# Changing a nanobody against an HPt domain

The target is an HPt (histidine-containing phosphotransfer) domain-containing protein from Oligoflexales.

Target sequence: MSVAVRKEQFEDHPILDAAKLQSIKDLADGDDEFFSELTDLFFERAPLLLGEMQSSLSEADAGKFERSSHALKGTSGNLGAMKMMKICEELETMGRNNSLDGAQDLLDELQQIYPLTEKELKDHWL

Starting nanobody, numbered sequentially along the chain: QVQLQESGGGLVQAGGSLRLSCAASGSTFNIFYMGWYRQAPGKQREFVAISLDEFTTAAGSVKGRFTISRDNAKNTVYLQMNSLEPEDTAVYYCNVEVGGREYWGQGTQVTVSA

The two are predicted to dock like this:
């Protein structure tokens, strides 16, 4: 699967789903600490999980790669970070199938998308 | 349709503990969040605690005293309430989102005596 095909595969998914984010933010009735705690957890966990995904991929540890991809998929989905979530879903599948060919290109794309996701959250939602 | 049944409320002395339960039944596919809100007489309903998948938190006024937990196999959310104060007296409501729709329980009374 070429890089161009992978980029097209994820074009339909926004960096952040604004409707989902607003609904999540509204759950605590104006308690700003709730939303900041949720995003703080994401900012803490995502770089660690990206590092674990990179190390497990370099070591060809498909089980660890699957588990770390799954964890980042979950925390991304909770914030409506749909592009990250969908890339993580594909990476999780590669780890589950022990078929890591092409995983580095997707992980590289994910690493480029994370700072955009972080910036959007910090600039427009916090 | 989804039905929510809260239980575990009652009368307790200040400093005591209660554990609330909320069981969801019916079409419970794709539960997104489960949470607790409360309403004291003459006041607006307010947020108490929420579980979104792995993430949980509680309102600042009850943080450290109240802990939410969730049993996905039973579609049940719990609220462990410790070190209860008279100001915690309220009707406690379960709230869930299933399939993009919000559902509310009937409420369970918690009364904390001085």
């Amino acid at each position: 699967m070429s890089v161009a095909v992978r980029k097209e595969q994820f074009e339909d998914h926004p960096i952040l789903d604004a409707a989902k984010l607003q609904s999540i933010k509204d759950l605590a009735d104006g308690d700003d600490e709730f939303f900041s705690e949720l995003t703080d957890l994401f900012f803490e966990r995502a770089p660690l999980l990206l590092g674990e995904m990179q190390s497990s991929l370099s070591e060809a540890d498909a089980g660890k790669f699957e588990r770390s991809s799954h964890a980042l998929k979950g925390t991304s989905g909770n914030l409506g970070a749909m592009k990250m979530m969908k890339i993580c879903e594909e990476l999780e599948t590669m780890g589950r199938n022990n078929s890591l060919d092409g995983a580095q290109d997707l992980l590289d794309e994910l690493q480029q998308i994370y700072p955009l996701t972080e910036k959007e959250l910090k600039d427009h939602w916090l | 349709q989804v039905q929510l049944q809260e239980s575990g409320g009652g009368l307790v002395q200040a400093g005591g503990s209660l554990r609330l339960s909320c069981a969801a039944s019916g079409s419970t596919f794709n539960i997104f969040y489960m949470g607790w809100y409360r309403q004291a007489p003459g006041k607006q309903r307010e947020f108490v605690a929420i579980s979104l998948d792995e993430f949980t938190t509680a309102a600042g006024s009850v943080k450290g005293r109240f802990t939410i937990s969730r049993d996905n196999a039973k579609n049940t959310v719990y609220l462990q309430m410790n070190s209860l104060e008279p100001e915690d007296t309220a009707v406690y409501y379960c709230n869930v989102e299933v399939g993009g729709r919000e559902y509310w329980g009937q409420g369970t009374q918690v009364t904390v005596s001085a």

Every structure and outcome here is a computational prediction, and none has been checked by experiment.

## The CDR1 and CDR2 contacts

Round 1 makes two changes in the binder's CDR2, I to V at position 50 and L to F at position 52. The predicted effect is strongly negative. Both original side chains rest against target F34, and I50 also meets target L27. The variant cannot be placed reliably. Shrinking one residue while enlarging its neighbor may spoil a close hydrophobic fit, and the starting design stays.

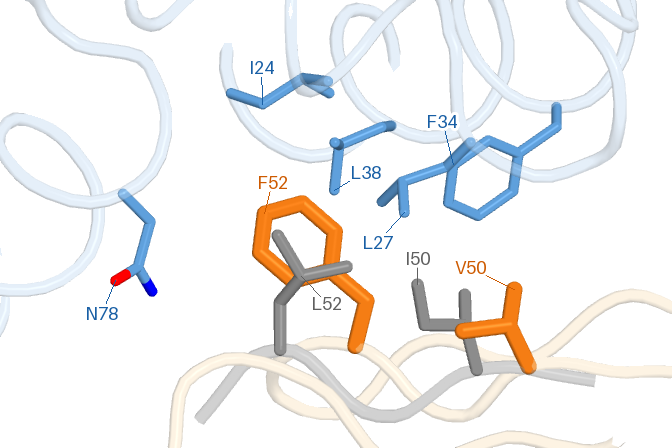
I to V at position 50 and L to F at position 52 near target L27 and F34, with old side chains gray, new ones orange and target residues blue. Throughout, dashed lines are the polar contacts of just the one model drawn; the description keeps to bonds found in a majority of the models.

Round 2 tries Y to I at position 33, in CDR1, and F to H at position 55, in CDR2, with a strongly negative predicted effect. Binder Y33 lies against target L27, while F55 spans target F34, E37, L38 and L41. No dependable binding mode emerges. Histidine may be too polar for that largely hydrophobic patch, though either change could be responsible.

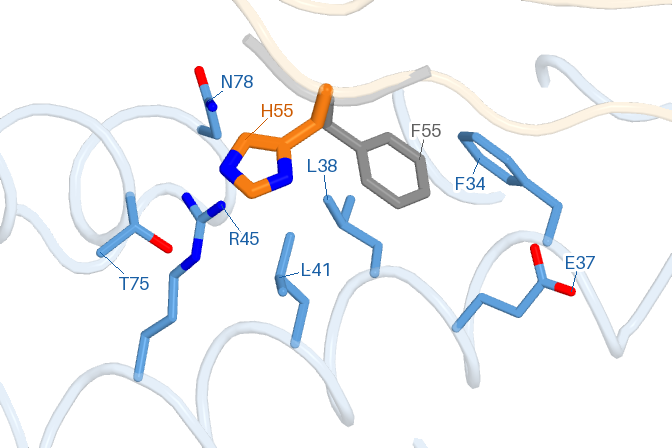
F to H at position 55, with the variant overlaid on the earlier pose, beside target F34, E37, L38 and L41.

For round 3, F to Y at position 32 and L to F at position 52, the predicted effect is negative. Binder F32 originally contacts target K20 and I24, and L52 contacts target F34. Both replacements add bulk, which could crowd the interface, but the variant's position is too uncertain to tell.

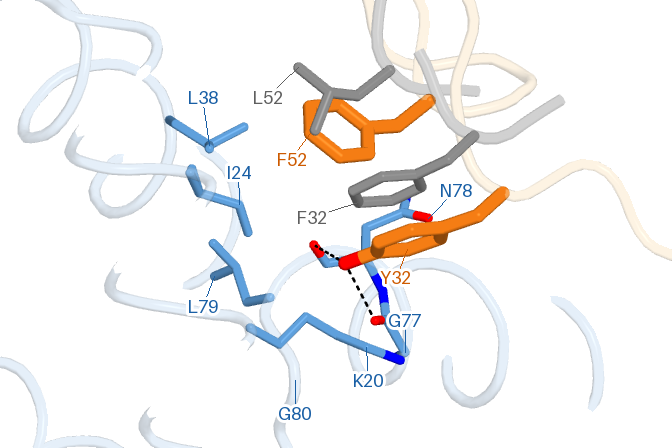
F to Y at position 32 and L to F at position 52, with target K20, I24, L38 and N78.

Round 4 pairs Y to M at position 33 with A to K at position 59, and the predicted effect is negative. Methionine does not keep the tyrosine's contact with target L27. The lysine, replacing a CDR2 alanine with no consistent partner, only grazes target D31. Binder F47, in the framework, picks up target L27, but F32 loses target K20 and I24, so the damage may extend along CDR1.

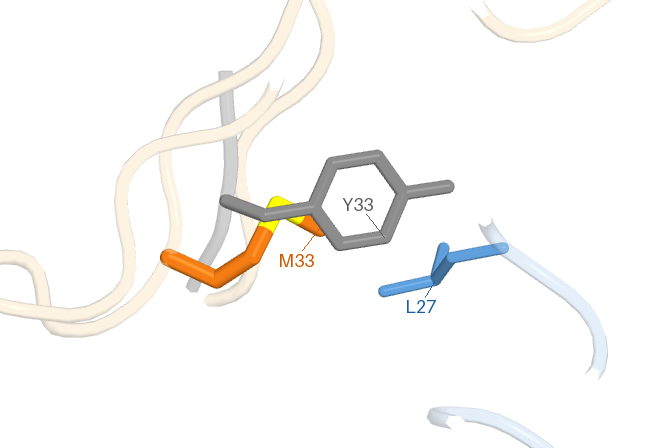
Y to M at position 33, with target L27.

A negative predicted effect follows in round 5 from D to E at position 53 and F to G at position 55. Binder D53 only brushes target N78, whereas F55 covers the patch around target L38. Glycine leaves no side chain to fill that space, a plausible cause, although the variant gives no trustworthy geometry to inspect.

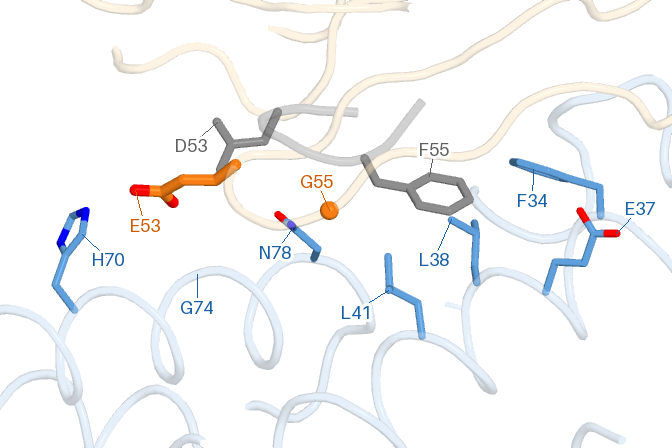
D to E at position 53 and F to G at position 55, with target F34, L38, L41 and N78.

Round 6 introduces L to Y at position 52 and D to T at position 53. Its predicted effect is strongly negative, and the binder's placement is unresolved. These changes put a ring where leucine met target F34 and remove a charge near target N78. Every aromatic tried at 52 has accompanied a loss, suggesting limited room, but always alongside another change.

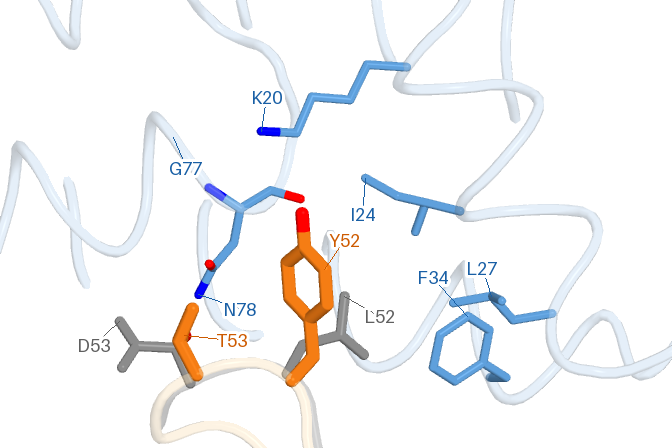
L to Y at position 52 and D to T at position 53, overlaid on the earlier pose, with target I24, F34 and N78.

Round 7 changes only I to M at position 50, and the predicted effect is strongly negative. Isoleucine bridges target L27 and F34, while the methionine variant settles into no clear arrangement. Both residues are hydrophobic, so the compact, branched shape of isoleucine probably matters.

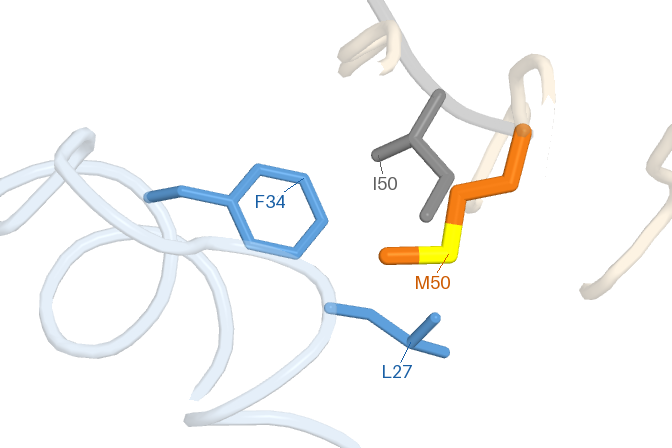
I to M at position 50, with target L27 and F34.

With Y to N at position 33 and T to E at position 57, round 8 has a strongly negative predicted effect. Binder T57, in CDR2, touches target F34 and hydrogen-bonds to target E37. Glutamate could repel that acidic partner, and asparagine offers target L27 little hydrophobic surface. The modelled complex is too uncertain to support either explanation over the other.

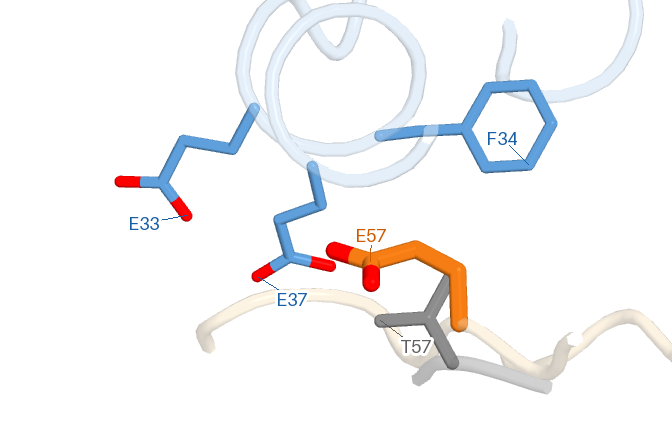
T to E at position 57, overlaid on the earlier pose, with target E33, F34 and E37.

In round 9, I to Y at position 50 gives a strongly negative predicted effect. A broad ring with a hydroxyl replaces the isoleucine against target L27 and F34, and no reliable complex results. As with methionine, the shape seems poorly matched to the site. The starting design remains the best design so far.

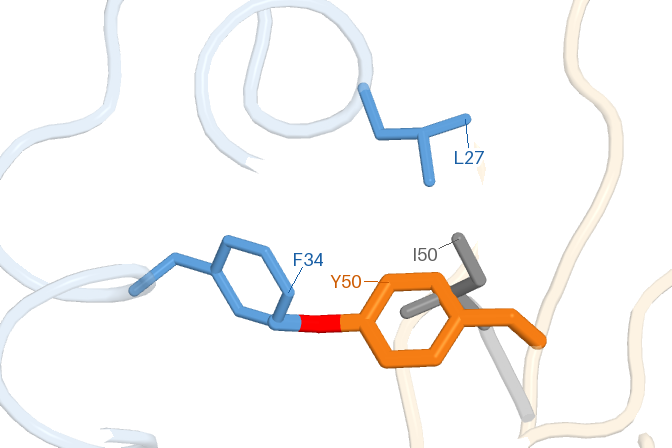
I to Y at position 50, with target L27 and F34.

## The surface around target F34 and L38

Round 10 makes one change, F to L at position 55, and the predicted effect is strongly positive. Leucine meets the same target residues as phenylalanine, F34, E37, L38 and L41, but the nanobody shifts. Binder D53 gains a salt bridge to target R45, and binder E97, in CDR3, gains one to target K20. Framework Y37 gives up its hydrogen bond to the backbone of target L27.

The smaller side chain may let the binder settle where those charges can pair while still covering the hydrophobic patch. This variant becomes the best design so far, and L55 is carried forward.

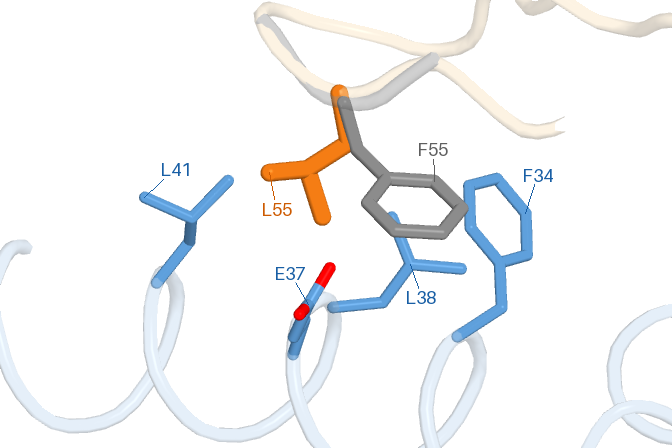
F to L at position 55, with the old binder overlaid on the new pose, beside target F34, E37, L38 and L41.

Round 11 combines Y to F at position 33 with I to F at position 50. The predicted effect is strongly negative. Binder F33 retains target L27, and F50 adds target A28 to the isoleucine's partners, L27 and F34. Binder L52 also gains target I24 and N78, and T57 gains target A28. However, binder F32 loses target I24, and F47 loses target A28 and D29. The new contacts apparently fail to make up for those displaced.

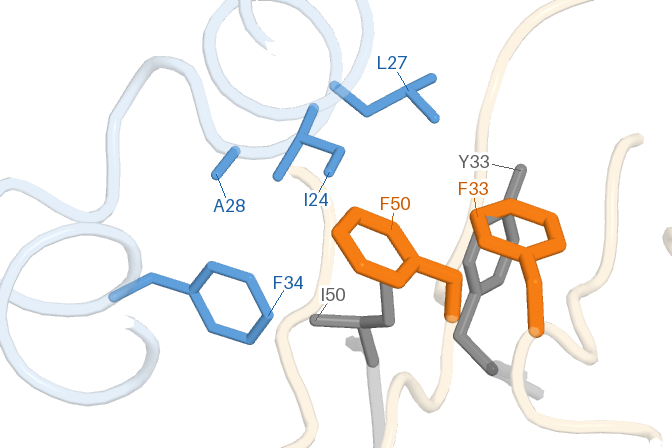
Y to F at position 33 and I to F at position 50, with target I24, L27, A28 and F34.

The predicted effect of round 12, F to N at position 32 with L to F at position 55, is strongly negative. In the best design so far, binder F32 rests on target I24 and N78. Asparagine merely skims target K20, G74, G77 and N78. Position 55 keeps its partners, but the binder moves, with F47 making a backbone hydrogen bond to target D29 and L52 reaching target N78. Since this reverses round 10, the loss cannot be assigned to asparagine alone.

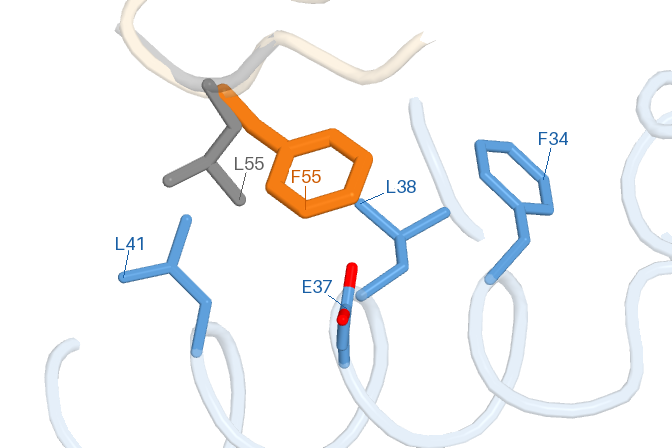
L to F at position 55, with the old binder overlaid on the new pose, beside target F34, E37, L38 and L41.

Round 13 tests Y to F at position 33 by itself, for a strongly negative predicted effect. The ring leaves target L27 and makes only marginal contact with target N78. As the nanobody shifts, its F47 trades target A28 and D29 for L27, and its F32 loses target I24. Only a hydroxyl has been removed, and the contacts do not reveal why it matters so much. This change could also account for the loss in round 11.

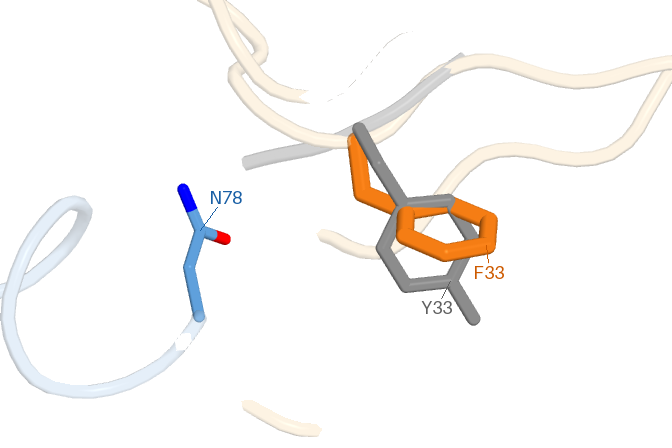
Y to F at position 33, with the old binder overlaid on the new pose, beside target N78.

Round 14 brings I to V at position 50 and T to M at position 57, and again the predicted effect is strongly negative. Valine keeps target L27 but no longer reaches F34. Methionine extends the threonine's contact with target F34 to L27 and A28. Binder F32 and F47 change partners just as in round 13, so this rearrangement may mark a poorer fit.

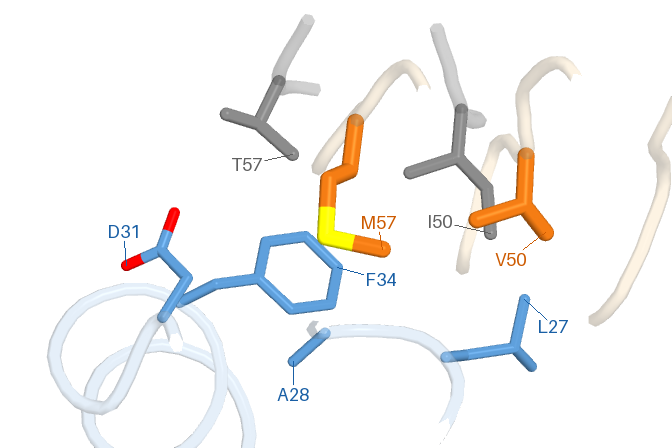
I to V at position 50 and T to M at position 57, with target L27, A28 and F34.

## The edges of the interface

In round 15, N to D at position 30 and T to A at position 56 have an essentially neutral predicted effect. Binder N30, in CDR1, has no regular partner, and aspartate only just reaches target H70. Position 56, in CDR2, grazes target F34 with either side chain. Such peripheral positions seem tolerant, and neither change is kept.

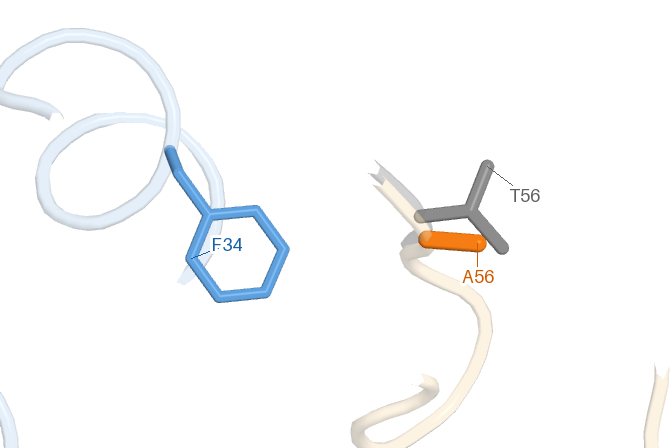
T to A at position 56, with target F34.

Round 16 changes E to F at position 54, in CDR2. The predicted effect is strongly negative. Glutamate lies against target L41 and forms a salt bridge with target R45. Phenylalanine still touches R45, but loses L41 and cannot pair with the charge, which likely explains the cost.

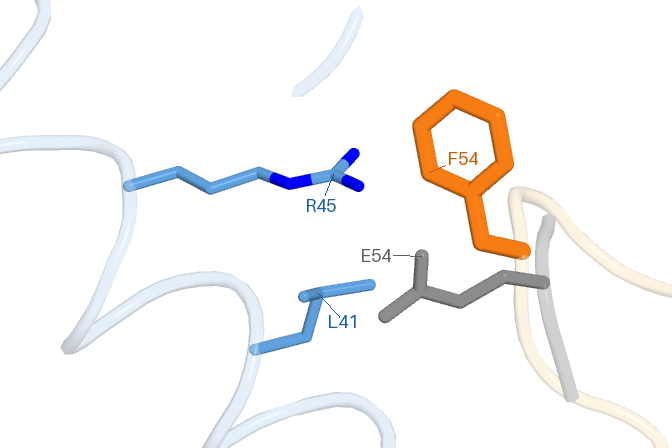
E to F at position 54, with target L41 and R45.

For L to A at position 52 and T to R at position 57, in round 17, the predicted effect is positive. Alanine keeps target F34 but releases target L38, which binder F32 now contacts. Arginine retains the threonine's contact with target F34, adds A28, and forms salt bridges with target D31 and E37. Its long, positively charged side chain suits this acidic rim, and alanine may make room for F32. Their separate contributions are unknown, and both enter the best design so far.

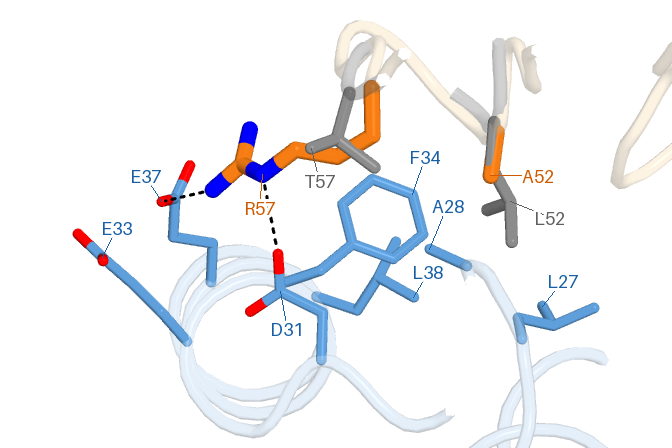
L to A at position 52 and T to R at position 57, with target A28, D31, F34, E37 and L38.

Round 18 makes the changes F to D at position 29, in CDR1, and G to L at position 100, in CDR3, with a positive predicted effect. Binder F29 has no persistent target contact, whereas aspartate hydrogen-bonds to target H70. Glycine makes only faint contact with target K20, while leucine sits against target G77 and M85. Either the new polar contact or the added hydrophobic surface could be helping, and both changes are kept.

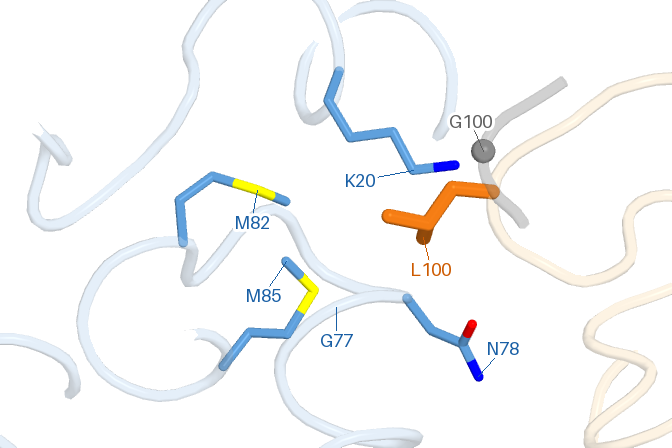
G to L at position 100, with target K20, G77 and M85.

## What this target wants from a binder

The overall best design comes from round 18 and carries D29, A52, L55, R57 and L100. Its interface is modelled with confidence, and the predicted effect relative to the start is strongly positive.

Final sequence: QVQLQESGGGLVQAGGSLRLSCAASGSTDNIFYMGWYRQAPGKQREFVAISADELTRAAGSVKGRFTISRDNAKNTVYLQMNSLEPEDTAVYYCNVEVGLREYWGQGTQVTVSA

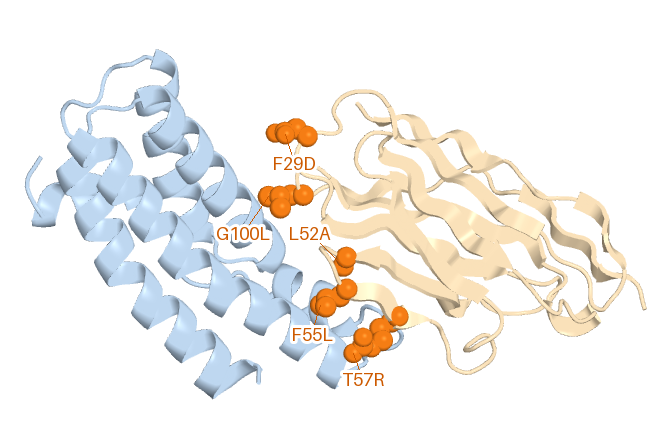
The whole final complex, with the target pale blue, the binder pale orange and side chains that differ from the start as orange spheres.

The predictions favor a closely fitted hydrophobic center. Binder Y33 and I50 cover target L27, while I50, A52 and L55 surround target F34. Binder F32 rests on target I24, L38 and N78, and F47 on target A28 and D29. Leucine at 55, which also reaches target L38 and L41, is the only improvement shown by a single change.

Around that center, they favor complementary charges: binder D53 and E54 for target R45, E97 for target K20, and R57 for target D31 and E37. Binder D29 at target H70 and L100 at target G77 and M85 extend the interface. Their support comes only as a pair, as does that for A52 and R57.

The clearest things to avoid are methionine or tyrosine at binder position 50, removing the hydroxyl of Y33, and trading the charge of E54 for a ring. Paired changes also caution against aromatics at 52, histidine or glycine at 55, and an acid at 57. Added contacts are a poor guide on their own, since every variant seen to pull binder F32 away from target I24 is predicted to fare worse.